# Design review of a minibinder against XerD

The target was the site-specific recombinase XerD from Anaerostipes hadrus, possibly a single domain of it.

Target sequence: MDECKNLYSPDGIRSYTTNIIIGLLWSTGMRPSEPVNLLNEDVDFKNNTLHIRKTKFSKERYIPIHKSVTEQLCSYHQWIEEKLGLKSSKDPFFYTTGGQKID

Starting binder sequence: MDIDLSDEEFAEIFFSYGNEFADLFDIIADKNSDLSKIDKSDISFALTIYRYAKSKTLNRLEETDDDDEEDKEILELLIEDLERIIKLLEQ

Co-folded model of the target and the binder:
């Protein structure tokens, strides 16, 4: 099981994902668990917003982000599609091989 | 070299270098790569930034409430990834 995940997420994917998540945490103040649950449909490149889904600890909300943050998320998403193939709106936004108690 | 960055400056660096760092790490991790062609200043810069990121993430883990188990788990996973990258760069 875990070997299949490692085949799809080389060191580059893990490091880029880590970079973007860390950038979000310090630019938006999101809780650490919030970025990892984003789906592609939750990232609105046109309106510069992130949709944070309801959890047992927090209610649904929308976070405005700077246009420069949106551009970097777009670059990451395009890079992921170059490496892993096209994704749908219901697919996860972030990808990792290393530790995924949370999909 | 000492880094004294605001949170915004730190985030901007990580955002702007993400794909370049990813490419560098794939090259360094490949046993067949010719590492002699990698500019040592690029490695030194990446090391400096990733060590700083690890320090910030450890501090945030320390500040995270024990009851926020999922948040702590994610921070621990991020720290693990940062440590792996630092080890890769230090080879």
């Amino acid at each position: 099981m875990d070997e299949c995940k490692n085949l799809y997420s080389p060191d580059g994917i893990r490091s880029y994902t880590t970079n973007i998540i860390i950038g979000l945490l310090w630019s938006t103040g999101m809780r650490p668990s919030e970025p990892v649950n984003l789906l592609n449909e939750d990232v609105d490149f046109k309106n510069n917003t992130l949709h944070i889904r309801k959890t047992k600890f927090s209610k649904e909300r929308y976070i405005p982000i700077h246009k420069s943050v949106t551009e970097q998320l777009c670059s990451y998403h395009q890079w992921i599609e170059e490496k892993l193939g096209l994704k749908s709106s219901k697919d996860p936004f972030f990808y990792t091989t290393g530790g995924q108690k949370i999909d | 070299m000492d880094i004294d960055l605001s949170d915004e400056e730190f985030a901007e660096i990580f955002f702007s270098y993400g794909n370049e760092f990813a490419d560098l790490f794939d090259i360094i991790a490949d046993k067949n790569s010719d590492l002699s062609k990698i500019d040592k200043s690029d490695i030194s810069f990446a090391l400096t930034i990733y060590r700083y990121a690890k320090s910030k993430t450890l501090n945030r883990l320390e500040e995270t409430d024990d009851d926020d188990e999922e948040d702590k788990e994610i921070l621990e996973l991020l720290i693990e990834d940062l440590e792996r990258i630092i080890k890769l760069l230090e080879q």

All structures and effects on binding were computed, so they are plausible estimates rather than measurements.

## Mutant 1

F10L + Y50A + D71N ranked far lower than the starting design. Binder Leu10 kept target Trp26 but no longer reached Ile22, and Ala50 gave up the tyrosine's hydrogen bond to target Asn19. Asn71 preserved the hydrogen bonds to target Ser33 but, being neutral, lost the salt bridge to Arg31. Every binder helix was altered, so no single change could be blamed.

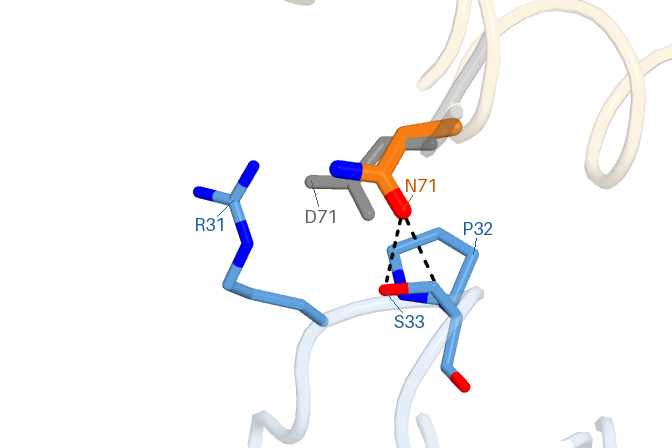
D71N beside target Arg31, Pro32 and Ser33, with the old side chain in gray, the new one in orange and the target residues in blue. Throughout, dashed lines are the polar contacts of just the one model drawn; the description keeps to bonds found in a majority of the models.

## Mutant 2

Y50F + R60S gave a predicted loss against the starting design. Both changes removed hydrogen bonds from the binder's second helix. Without its hydroxyl, Phe50 only grazed target Asn19, while Ser60 was too short to replace an arginine that had bonded to the backbone of target Leu25 and Met30 and rested against Trp26.

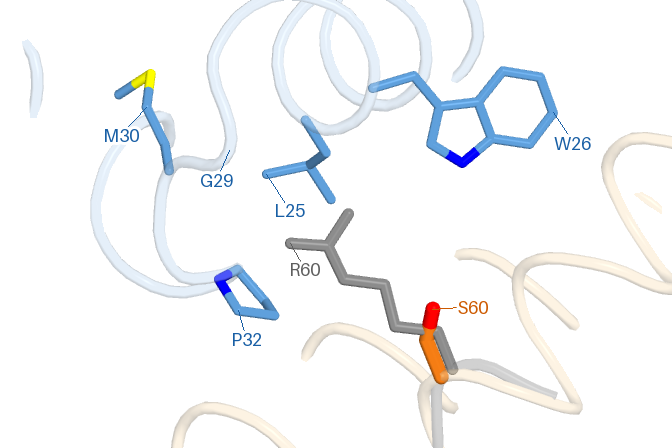
R60S with target Leu25, Trp26 and Met30.

## Mutant 3

With Y50I + K56L, the modelled interface deteriorated sharply. Binder Leu56 lay against target Trp26 as the lysine had, but Ile50 lost target Asn19, and binder Phe10 slipped off target Ile22. The missing tyrosine seemed the likelier cause, although the contacts did not explain the size of the drop.

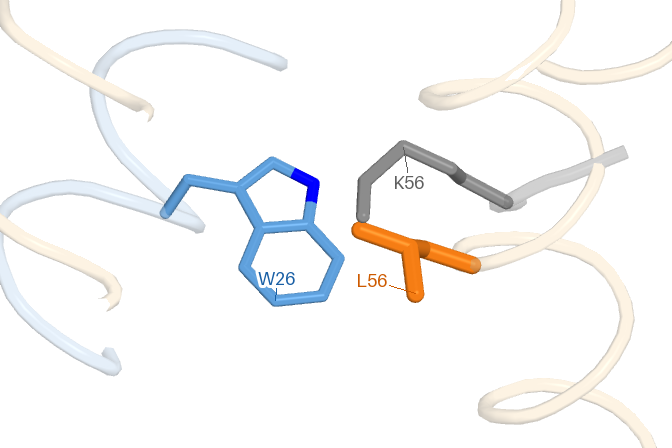
K56L beside target Trp26.

## Mutant 4

G18Y + F25L + K56L ranked lower than the starting design. In the binder's first helix, Tyr18 added hydrogen bonds to target Tyr16 and Gln72 and contact with Ile20. However, Leu25 lost target Ser15, as did binder Ile85, while Leu56 kept target Trp26. Fitting a large ring where glycine had been may have disturbed the neighbouring packing.

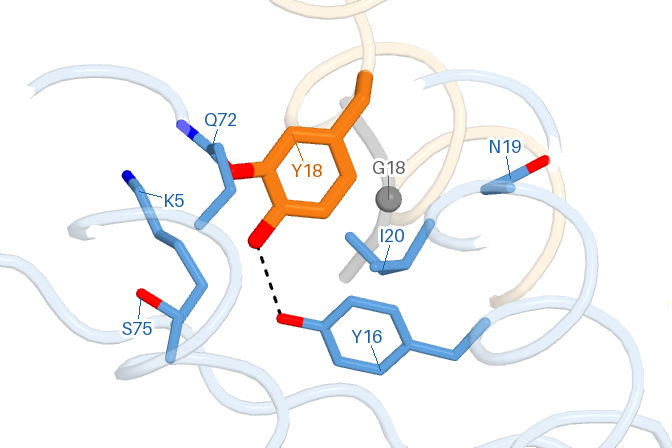
G18Y among target Tyr16, Asn19, Ile20 and Gln72.

## Mutant 5

E70N + D71F + L77V brought a large predicted loss, and the binder could not be placed reliably. In the starting design's third helix, Glu70 had touched target Ser33, Asp71 had bonded to target Arg31 and Ser33, and Leu77 had no stable partner. Phenylalanine cannot make the aspartate's polar bonds, which made D71F the main suspect.

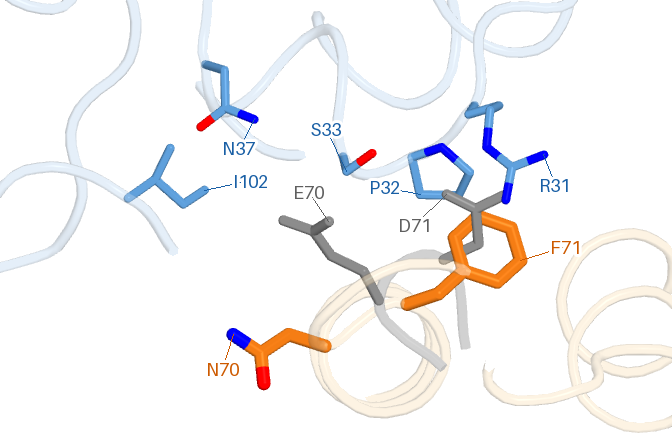
D71F and E70N with target Arg31, Pro32 and Ser33.

## Mutant 6

F25H + T57S + L78W also ranked far lower, with no dependable binding pose. Previously, binder Phe25 had met target Ser15, Thr57 had brushed target Trp26, and Leu78 had sat against target Thr18 and Ile21. Tryptophan may have been too bulky for that last site, but there were no trustworthy new contacts to check.

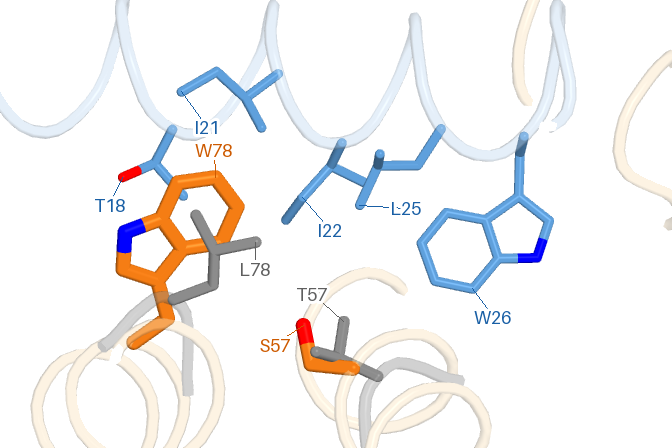
L78W and T57S, laid onto the earlier design's pose, near target Thr18, Ile21, Ile22 and Trp26.

## Mutant 7

A11G + A22V + D26E left the ranking essentially unchanged and was not carried forward. Binder Gly11 only skimmed target Gly23, Trp26 and Ser27, where the alanine's methyl had rested. Val22 kept target Tyr16 but lost Trp79, and Glu26 gave up a hydrogen bond to the backbone of target Gly12. These first-helix contacts appeared dispensable, unless a new one between binder Arg60 and target Pro32 compensated.

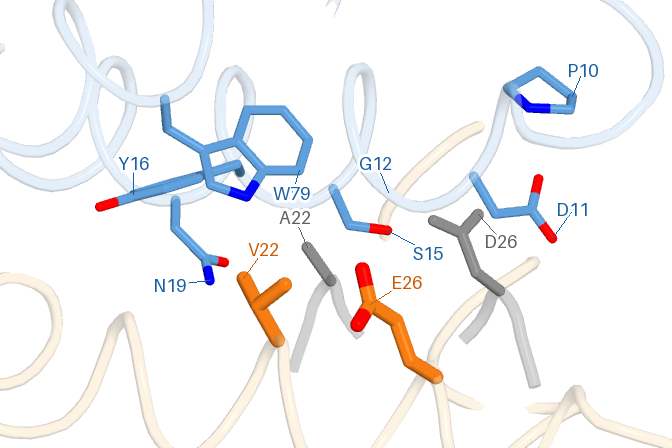
D26E and A22V near target Gly12, Tyr16 and Trp79.

## Mutant 8

The modelled interface deteriorated with Y50L + E70K + L77H. Binder Lys70 stayed against target Ser33 and gained a salt bridge to Asp103, while His77 found no lasting partner. Leu50 lost the hydrogen bond and packing with target Asn19, which plausibly outweighed the new charge pair.

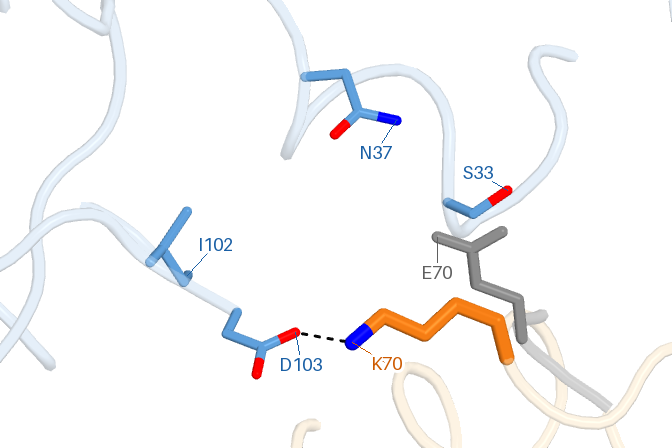
E70K with target Ser33 and Asp103.

## Mutant 9

F15Y + D71A produced a large predicted loss. Binder Phe15 had occupied a mostly nonpolar patch formed by target Ile20, Gly23, Leu24, Val69 and Gln72, of which the more polar tyrosine retained only Val69. Ala71 still touched target Pro32 but lost the bonds to Arg31 and Ser33. Either change could have been costly.

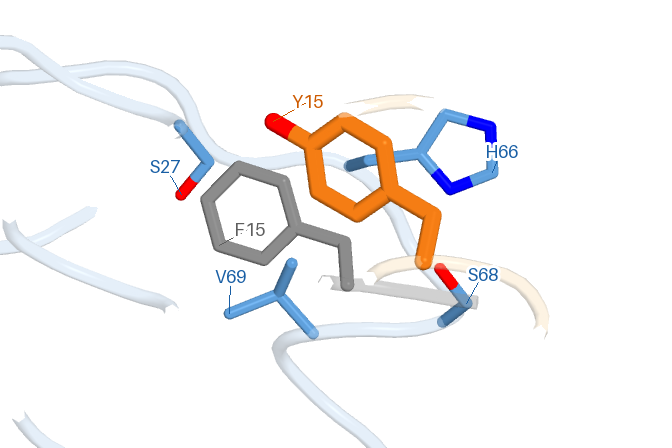
F15Y, with the old binder laid onto the new pose, near target Ser27, His66, Ser68 and Val69.

## Mutant 10

R60M + E73D + L77H ranked below the starting design. Binder Met60 was long but had no side-chain donor for the backbone of target Leu25 and Met30, the most evident explanation. Asp73 stayed clear of the target, and His77 only brushed target Arg14. Binder Arg84 also lost its salt bridge to target Asp11.

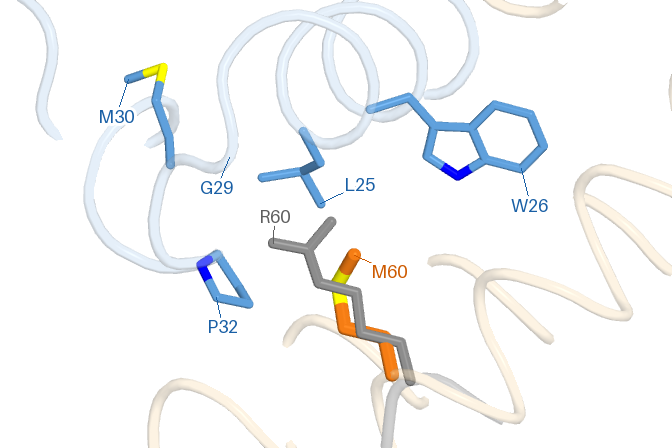
R60M beside target Leu25, Trp26, Met30 and Pro32.

## Mutant 11

F15L + N19H + D81Q gave a predicted gain and became the best design so far, with all three changes carried forward. Binder Leu15 kept the phenylalanine's patch except for target Leu24, and His19 spanned target Tyr16 and Trp79, where asparagine had met only Tyr16. Gln81 exchanged a salt bridge with target Arg14 for a hydrogen bond and packing, and let go of Thr18.

Elsewhere, the backbone of binder Phe14 gained a hydrogen bond to target Asn19. The first helix may have seated better, but no change was tested alone.

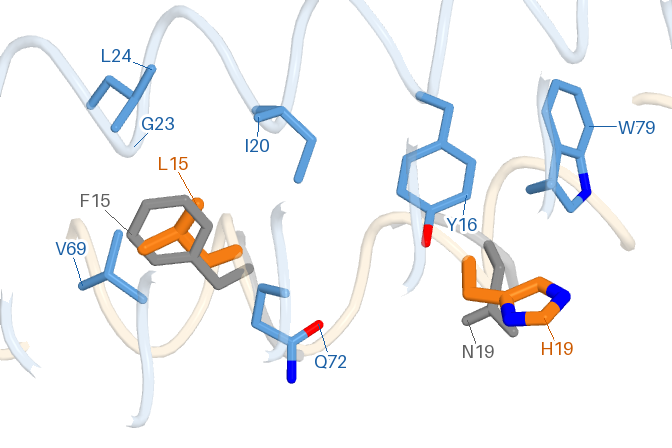
F15L and N19H with target Tyr16, Ile20, Val69, Gln72 and Trp79.

## Mutant 12

I74A + R84E ranked lower than mutant 11. Binder Ala74 kept target Pro32 and Ser33 but fell short of Val36, suggesting that the larger hydrophobic side chain was useful. Glu84 removed a like-charge pairing with target Arg14, yet hardly touched it and formed no salt bridge. The bond from the backbone of binder Phe14 to target Asn19 also disappeared.

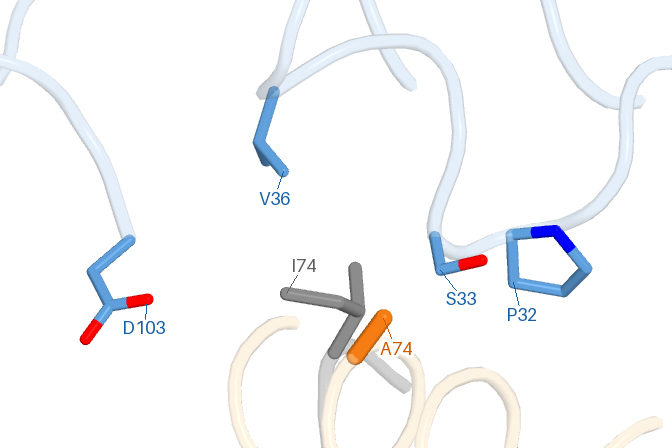
I74A near target Pro32, Ser33 and Val36.

## Mutant 13

D7E + L77K resulted in a predicted loss. Binder Glu7 remained against target Trp26, and Lys77 contacted target Asp103 without a salt bridge, where leucine had grazed Ile102. These local contacts did not explain the result, though binder Phe14 again lost its backbone bond to target Asn19.

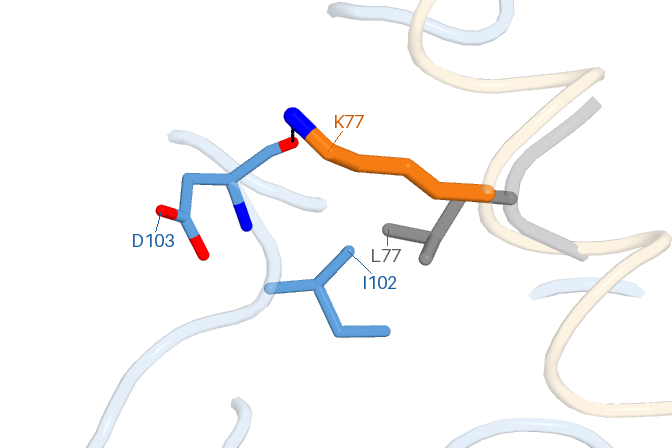
L77K beside target Ile102 and Asp103.

## Mutant 14

D7L + L78W made the modelled interface deteriorate severely. Binder Leu7 kept target Trp26, and Trp78 touched target Thr18 as well as Ile21. Meanwhile, binder Ala22 lost target Trp79, and binder Ile85 lost target Arg14. As in mutant 6, the bulky ring may have hindered close seating, though it was never tested alone.

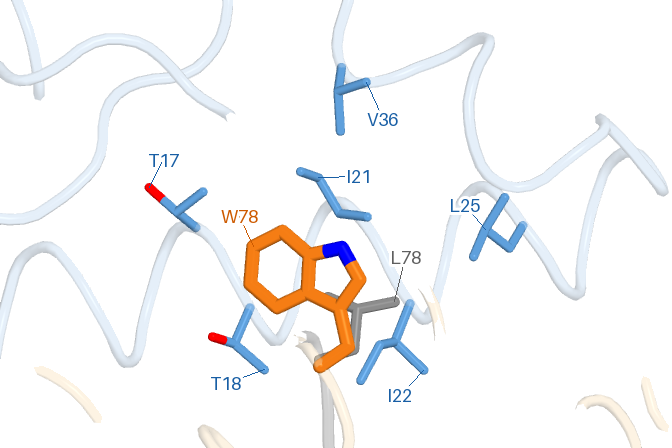
L78W among target Thr18, Ile21, Ile22 and Val36.

## Mutant 15

G18F + L75M ranked far below the best design so far. Binder Met75 kept the leucine's contact with target Pro32. Phe18 pressed against target Tyr16 and Asn19, but binder His19 lost target Tyr16 and Trp79, and binder Phe14 lost its backbone hydrogen bond. Together with mutant 4, this suggested that a ring at position 18 made contacts at the expense of others.

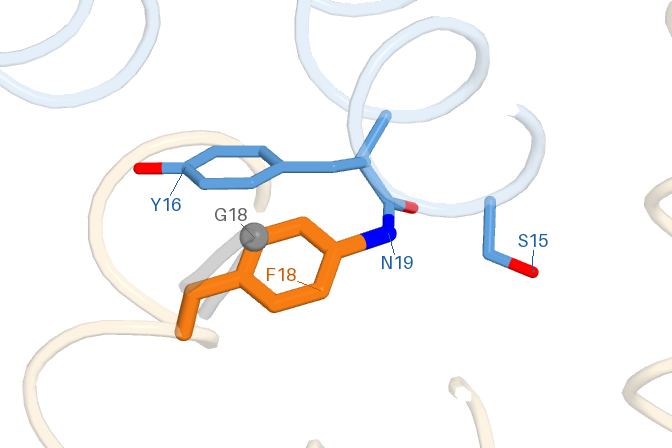
G18F with target Ser15, Tyr16 and Asn19.

## Mutant 16

For A11S + H19N + R60K, the outcome was a predicted loss. Binder Ser11 retained the alanine's contacts, while the restored asparagine lost target Trp79. Lys60 kept the positive charge and the contact with target Trp26, but not the backbone bonds to Leu25 and Met30. That site seemed to need arginine's branched array of donors as well as its charge.

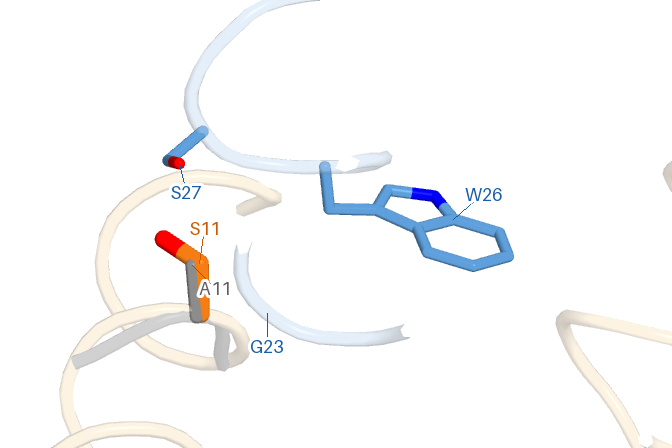
A11S beside target Gly23, Trp26 and Ser27.

## Mutant 17

With F14M + A29D, the modelled interface improved, and this mutant replaced mutant 11 as the best design so far. Binder Met14 preserved the packing against target Asn19 and Ile22 and the backbone hydrogen bond. Where alanine had made only glancing contact, Asp29 formed hydrogen bonds to target Ser9 and the backbone of Asp11, despite that residue's like charge. The new bonds offered a plausible explanation, but the flexible methionine may also have contributed.

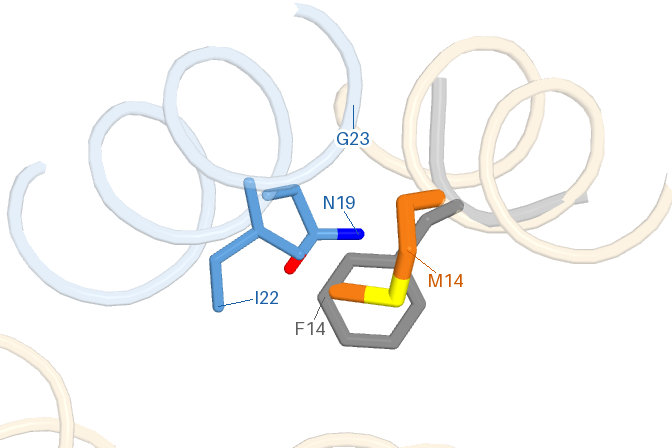
F14M near target Asn19, Ile22 and Gly23.

## Mutant 18

A11G + H19N ranked about level with mutant 17, which was retained. Binder Gly11 again loosened contact with target Gly23, Trp26 and Ser27, and binder Asn19 kept target Tyr16 but lost Trp79. Neither the methyl nor the histidine ring appeared essential here, a reason not to credit N19H alone for the gain in mutant 11.

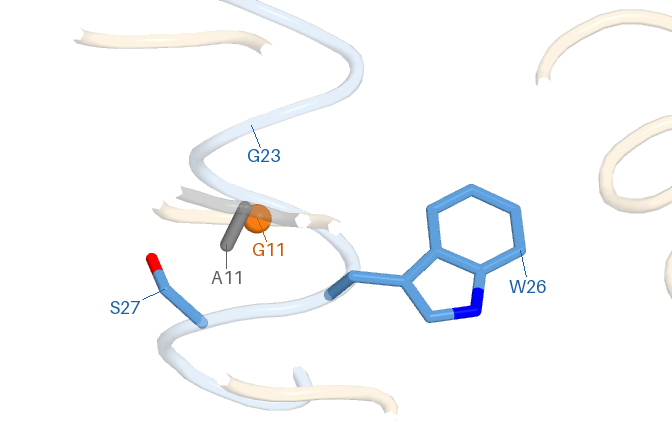
A11G with target Gly23, Trp26 and Ser27.

## Mutant 19

F10T + L88Y caused a large predicted loss. Binder Thr10 kept target Trp26 but lost Ile22, as leucine had in mutant 1, suggesting that the phenyl ring was needed to span both. Tyr88 lost the leucine's contact with target Asp11. Binder Asp26 and Asp29 also lost their respective hydrogen bonds to target Ser9 and Asp11, so either site could have been responsible.

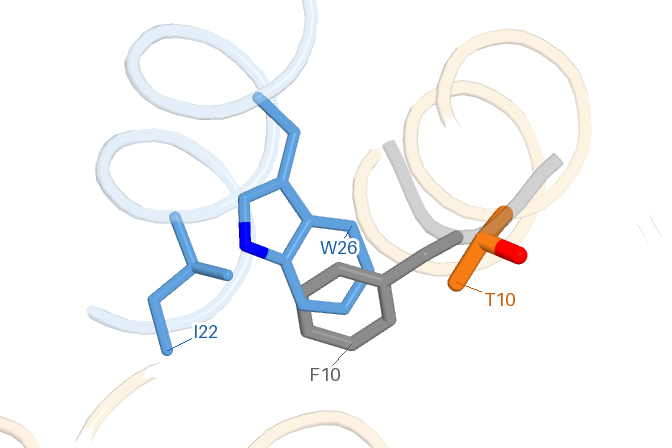
F10T beside target Ile22 and Trp26.

## The final design and what the target wants

Mutant 17 was the best overall. It carried F14M + F15L + N19H + A29D + D81Q, ranked far higher than the starting design and had a confidently predicted interface.

Final binder sequence: MDIDLSDEEFAEIMLSYGHEFADLFDIIDDKNSDLSKIDKSDISFALTIYRYAKSKTLNRLEETDDDDEEDKEILELLIEQLERIIKLLEQ

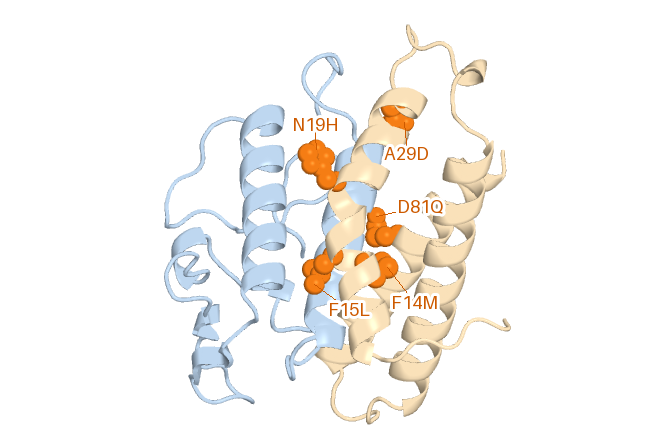
The whole final complex, with the target in pale blue, the binder in pale orange and the side chains that differ from the start as orange spheres.

Because changes always came in groups, the preferences of single positions were inferred. The predictions most consistently favored three polar anchors on the binder: Tyr50 for target Asn19, Arg60 for the backbone of target Leu25 and Met30, and Asp71 for target Arg31 and Ser33. Every mutant that replaced one ranked lower, even with the similar phenylalanine, lysine or asparagine, respectively.

Around these anchors, they favored hydrophobic side chains of matching size: binder Phe10 across target Ile22 and Trp26, Met14 against target Ile22, Leu15 against target Ile20 and Val69, Ile74 reaching target Val36, and Leu78 against target Ile21. Hydrogen-bonding partners also accompanied predicted gains, namely binder Asp29 for target Ser9 and Asp11, and binder Gln81 for target Arg14. The binder tolerated glycine at position 11 and asparagine at 19.

The predictions argued against aromatic rings in place of binder Gly18, tryptophan at 78, smaller residues at 10 and, on thinner evidence, tyrosine at 15 or 88. They favored adding contacts only while the polar anchors stayed intact.